A tryptophan sits on a long helix of the target, a GAF domain-containing protein from Cyanophyceae, with an arginine one turn before it and a phenylalanine one turn after. A neighbouring helix adds leucines and more arginines to the site.

The target's sequence is: MIAPPILTNEEHRLAALHRTYLLDTPQEAAFDLITRLVARLCGTKIAAISLVDRDRQWFKSRYGFTLEETSRVISFCAHAIEDTELFEIPDASLDKRFWDNPLVVQAPKIRFYVGVPLYTADGYCLGTLCAIDDRPQTLSDRQRHHLLGLAKQVERHIHWRTAFLAQYPDSQTLVSPKEAAHQGPHCSLSSVV

The starting design is a three-helix minibinder of 63 residues: NERLDREIDGIDPDNLEWDVFDLLQGLMREWLVDTLGPSKEAADAFVSAKMKVEIAEFKAEEQ

A model of the two together, with the target as the first chain:
Amino acid sequence: MIAPPILTNEEHRLAALHRTYLLDTPQEAAFDLITRLVARLCGTKIAAISLVDRDRQWFKSRYGFTLEETSRVISFCAHAIEDTELFEIPDASLDKRFWDNPLVVQAPKIRFYVGVPLYTADGYCLGTLCAIDDRPQTLSDRQRHHLLGLAKQVERHIHWRTAFLAQYPDSQTLVSPKEAAHQGPHCSLSSVV
Amino acid sequence: NERLDREIDGIDPDNLEWDVFDLLQGLMREWLVDTLGPSKEAADAFVSAKMKVEIAEFKAEEQ
Repeated sequence: MIAPPILTNEEHRLAALHRTYLLDTPQEAAFDLITRLVARLCGTKIAAISLVDRDRQWFKSRYGFTLEETSRVISFCAHAIEDTELFEIPDASLDKRFWDNPLVVQAPKIRFYVGVPLYTADGYCLGTLCAIDDRPQTLSDRQRHHLLGLAKQVERHIHWRTAFLAQYPDSQTLVSPKEAAHQGPHCSLSSVV
Repeated sequence: NERLDREIDGIDPDNLEWDVFDLLQGLMREWLVDTLGPSKEAADAFVSAKMKVEIAEFKAEEQ
């Protein structure tokens, strides 16, 4: 297993990620719509929006699995945030970076991974929109086109969400568990209703 | 999730980008009101302003 590389602008990237106020927040229907659609269009059992934090990947949206986070060292998404428009692994069991990875050897027994990096408006990579299966696969050109387009939609949604939170600073404490705790013992996260 | 499945079933594969864009802006409005508490009118105004910018930028790129 090859650990994902350390990025040159990692501290600025992490600050940009944290300013989105996405980490450790409740599920949101907009992101779940996209991951559900990705799984359908790509024909995969699993899709996710994975955010790559300092030491973990944390799943803002999860389709087809219940795991909320993993360590960053075992993350496929942490490799995908390096450089490319689309990062595809047709069979992880044949890849020297991943063949002995816990996610390949044990459940979910990943074989296919594809991920598209997601960027802030000012160009920092947050993580990926990804599709995952326990069977070897490659995407068709149409599937690649759809996945890239959906990633742009996720980016736009994040940019609008971030802009709203910046325009209404008091709202930031409603979406962040750590910031909400500073308001006292009766602070609560917004309930999903 | 039956709601999300119904929304996805209504997407025209030949119009995927616009159908998804329309769905996401509706879900943004819901999230603003239900989670963060602005008035429905303020949430509508925010989303409408963002939509106008996006449509104008799309038209400018076509020129």

Every structure and every change in binding described here comes from a computer prediction, and none has been measured.

The binder's first helix lies against the target's Leu33, Arg36, Leu37 and Arg40. Its second runs across the site from the target's His146 to Phe164, and its third reaches that tryptophan, Trp160, along with the flanking Arg156 and Phe164.

Round 1 tries E54G, and predicted binding stays about the same. Glu54, on the binder's third helix, forms a salt bridge with the target's Arg156 and leans on Trp160, while glycine only grazes the tryptophan. The bridge appears dispensable, perhaps because exposed charges are nearly as well served by water. The starting design stays.

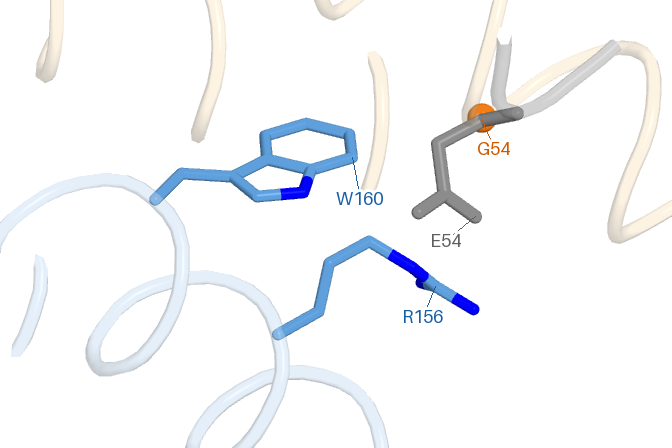
E54G beside the target's Arg156 and Trp160, with the old side chain in gray, the new residue in orange and target residues in blue. Dashes in these pictures mark polar contacts in a single prediction; the description keeps to bonds found in a majority of the models.

In round 2, P13L is expected to make little difference and is set aside. The binder's Pro13 lies in the loop after the first helix, just brushing the target's Arg142 and His146. Leucine skims Leu41 and Arg142 on the target just as lightly, so its extra hydrophobic surface seems to go unused.

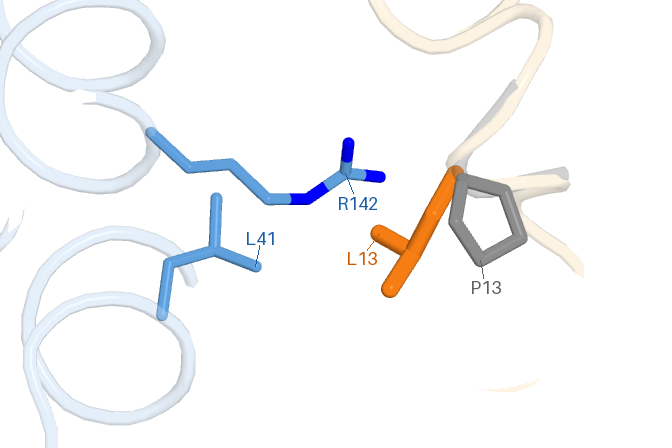
P13L with the target's Leu41 and Arg142.

D9S, in round 3, leaves predicted binding much as it was, so Asp9 stays. This first-helix aspartate pairs with the target's Arg40, which the neutral serine hardly reaches. Here too, a salt bridge can go at little apparent cost.

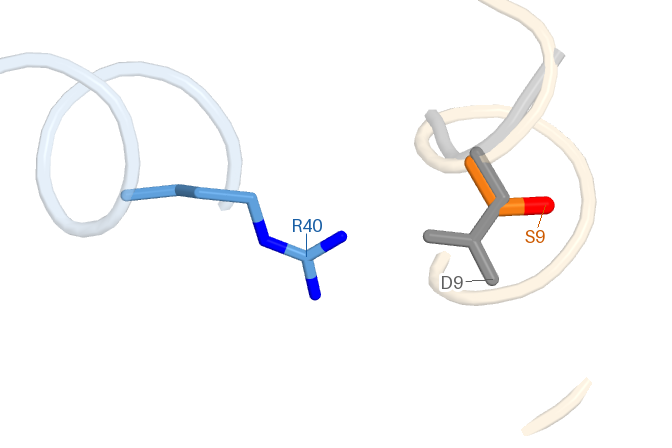
D9S next to the target's Arg40.

Round 4 brings F58M, which is predicted to strengthen binding and gives the best design so far. Neither side chain holds a steady contact with the target from this third-helix position, so direct contacts do not explain the gain. Elsewhere, the binder's Leu16 picks up the target's Leu150, and its Phe46 the target's Ala163. A flexible methionine may let the helices settle differently.

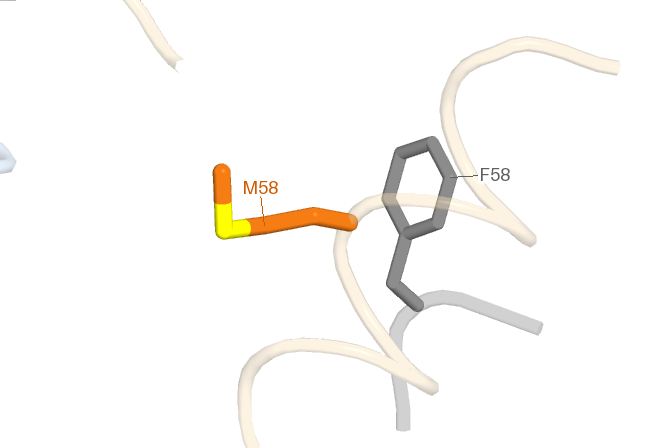
F58M, with no target residue near enough to be drawn.

With D9W in round 5, the design is predicted to bind more weakly than the best design so far. The salt bridge to the target's Arg40 gives way to a glancing contact. Serine lost that bridge harmlessly, so the likelier trouble is a bulky ring with nowhere to nestle. Asp9 is retained.

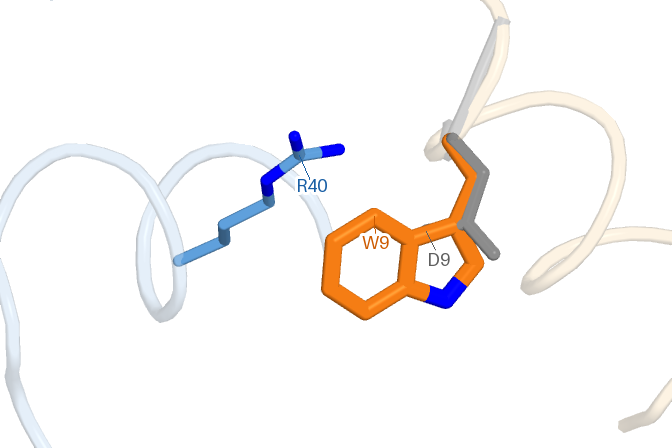
D9W and the target's Arg40.

Round 6 tests I8R, which is expected to hurt and is dropped. From the binder's first helix, Ile8 fits among the target's Leu33, Leu37, Arg36 and Arg40. Arginine gives up that packing and puts a positive charge near Arg40. Repulsion may help displace the helix, since the binder's Leu4 leaves the target's Asp32, Leu33 and Arg36 for Leu41.

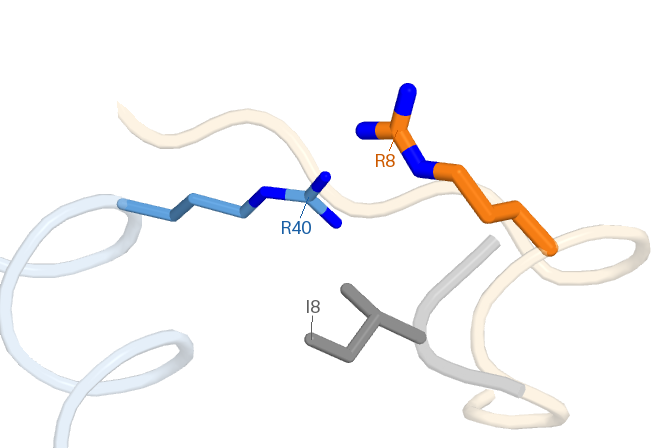
I8R near the target's Arg40, with the old binder laid onto the new pose.

E54Q follows in round 7, with no appreciable change in predicted binding. Glutamine still rests against the target's Arg156 and Trp160 but cannot form the salt bridge, again suggesting that this charge adds little. The best design so far keeps Glu54.

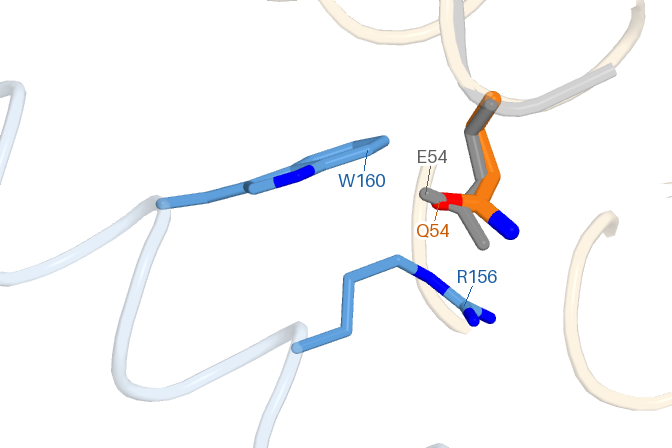
E54Q alongside the target's Arg156 and Trp160.

Round 8 makes the double substitution F21H/L24F in the second helix, and it is predicted to weaken binding. The binder's Phe21 lies against the target's Arg156 and Trp160, whereas the smaller, more polar histidine only brushes Gln153. At binder position 24, phenylalanine keeps leucine's contacts with the target's Ala30, Ile34 and Gln153 and adds Leu33 and His157, but the binder's Val20 and Met28 lose some packing. Either the missing ring at 21 or crowding at 24 could be responsible, and neither substitution is kept.

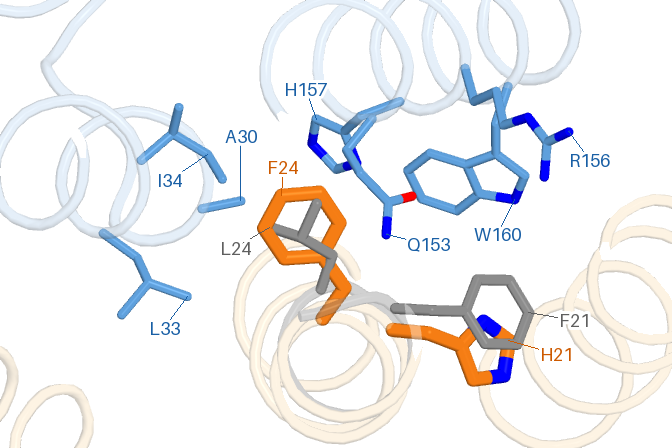
F21H/L24F among the target's Ala30, Leu33, Ile34, Gln153, Arg156, His157 and Trp160.

In round 9, the E7M/E54G variant is predicted to bind more tightly and becomes the best design so far. On the first helix, Glu7 scarcely meets the target's Leu33, while methionine settles against it, a better match for a hydrophobic surface. Gly54 gives up the salt bridge to the target's Arg156, and the binder's Glu57 takes it over. Since E54G alone was neutral, Met7 is the likelier contributor, though it is not tested by itself and that earlier design still had Phe58.

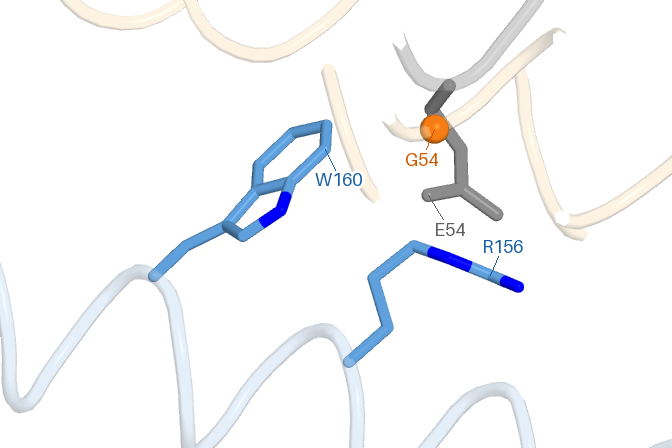
The E54G half of the pair, with the target's Arg156 and Trp160.

I8E/E57Y, in round 10, is predicted to weaken binding greatly and is discarded. The binder's Glu8 forms salt bridges with the target's Arg36 and Arg40, but the target's Leu33 loses contact with both this position and the binder's Met7. On the third helix, Tyr57 abandons the bridge to the target's Arg156 and finds no steady partner. The effects cannot be separated, but the new charge pairs evidently fail to cover the losses.

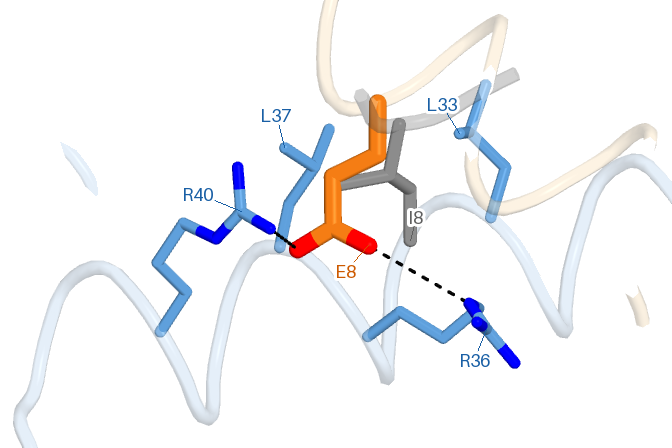
I8E amid the target's Leu33, Arg36, Leu37 and Arg40.

Round 11 tries L32V, and the substitution is expected to hurt. Both side chains touch the target's Phe164 from the second helix, and the binder's Trp31 even gains packing, so the contacts offer no clear explanation. Valine is shorter and less comfortable in a helix, either of which might matter. Leu32 stays.

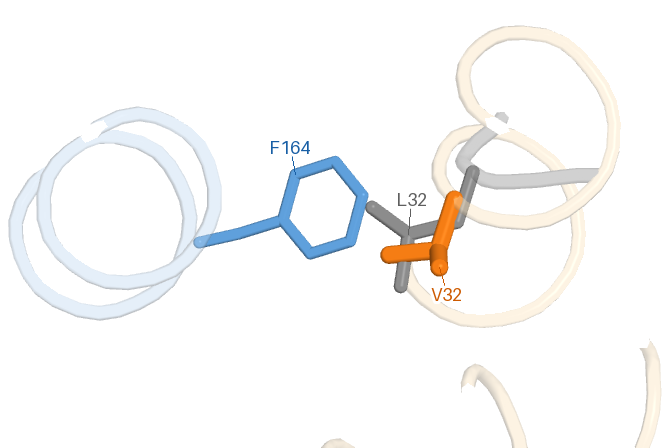
L32V against the target's Phe164.

For E17F in round 12, predicted binding is about level, and Glu17 remains. Early in the second helix, the glutamate hydrogen-bonds to the target's His146. Phenylalanine instead spreads over the target's His145, His146, Gly149 and Leu150, keeping this position's backbone hydrogen bond to Gln153, although the binder's Phe21 loses its own. Added packing may roughly offset the lost polar contacts.

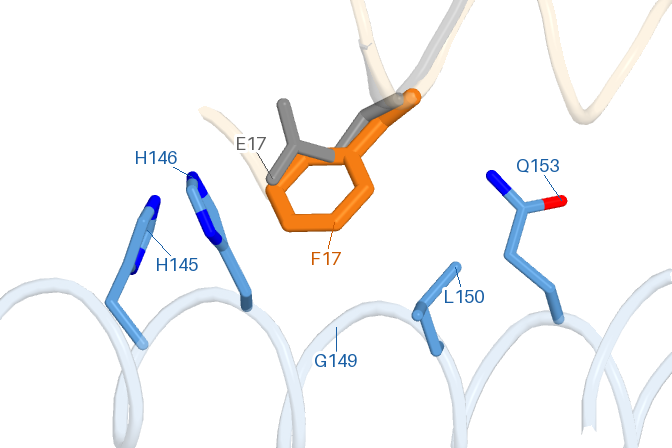
E17F with the target's His145, His146, Gly149, Leu150 and Gln153.

Round 13 introduces I8W, which is predicted to weaken binding. Tryptophan holds on to the target's Leu37 and Arg40 but misses Leu33 and Arg36, and the binder's Asp9 loses its salt bridge. This spot seems to call for a compact shape as well as a hydrophobic surface, and Ile8 is kept.

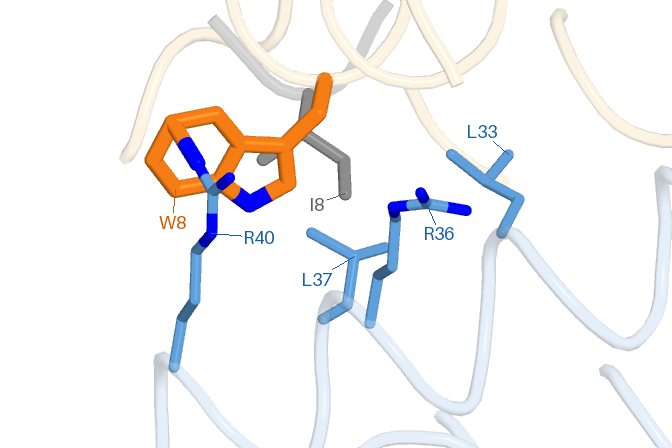
I8W beside the target's Leu33, Arg36, Leu37 and Arg40.

F21Q/L24R, in round 14, is expected to hurt and is not carried forward. The binder's Gln21 loses phenylalanine's packing against the target's Arg156. Its Arg24 hydrogen-bonds to the target's Gln153 and His157 but leaves Ala30 and Ile34, which leucine covered. Both substitutions trade hydrophobic contact for polarity, a plausible cause that cannot be pinned on either alone.

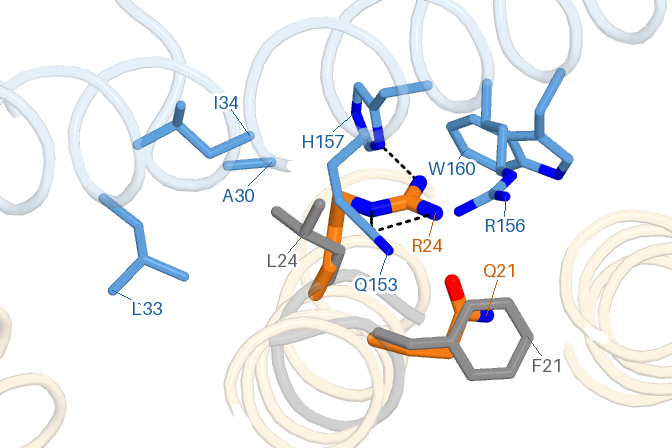
F21Q/L24R with the target's Ala30, Leu33, Ile34, Gln153, Arg156, His157 and Trp160.

Round 15 tests M51A, which is expected to help and is kept. Methionine and alanine alike only graze the target's Trp160 from the third helix. Some contacts elsewhere disappear, including the hydrogen bond from the binder's Glu17 to the target's His146, so the interface does not account for the gain. Alanine's strong preference for helices is one possible reason.

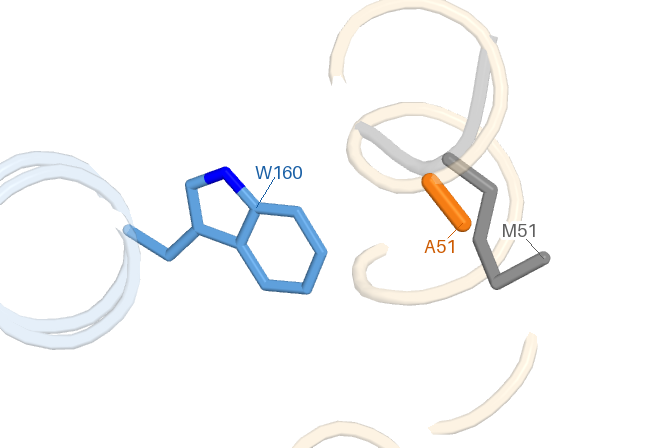
M51A near the target's Trp160.

The best design overall carries E7M/M51A/E54G/F58M. Its interface is modelled with confidence, and it is predicted to bind far more tightly than the start.

Its sequence is: NERLDRMIDGIDPDNLEWDVFDLLQGLMREWLVDTLGPSKEAADAFVSAKAKVGIAEMKAEEQ

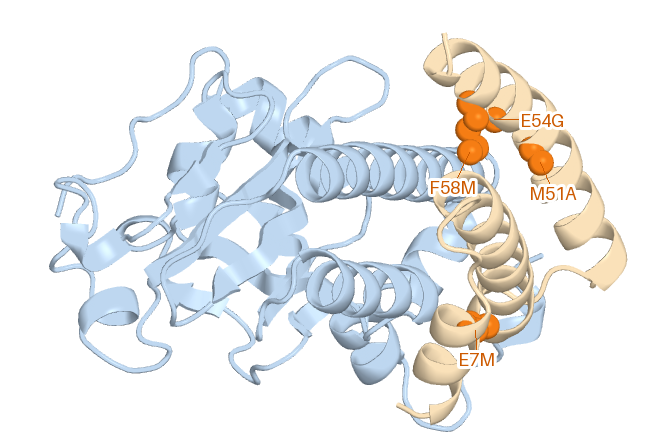
The whole final complex, with the target in pale blue, the binder in pale orange and side chains that differ from the start as orange spheres.

Against this target, the predictions favor well-fitted hydrophobic side chains. The clearest case is the binder's Ile8, beside the target's Leu33 and Leu37, with Met7 probably extending that patch. On the binder's second helix, they favor Leu32 against the target's Phe164, and the pair of Phe21 against Arg156 and Trp160 and Leu24 against Ala30 and Ile34. The binder's Leu27, Met28, Trp31 and Phe46 also line the modelled interface, though they are never varied. On its third helix, alanine at 51 and methionine at 58 are preferred to the larger originals, for reasons that may be indirect.

Acidic binder residues meet the target's Arg36, Arg40 and Arg156, but the salt bridges from positions 9 and 54 can each be spared in the predictions. The changes to avoid are tryptophan at binder position 8 or 9, charge at 8, valine at 32, and giving up Phe21 and Leu24 together, even when the exchange offers new hydrogen bonds.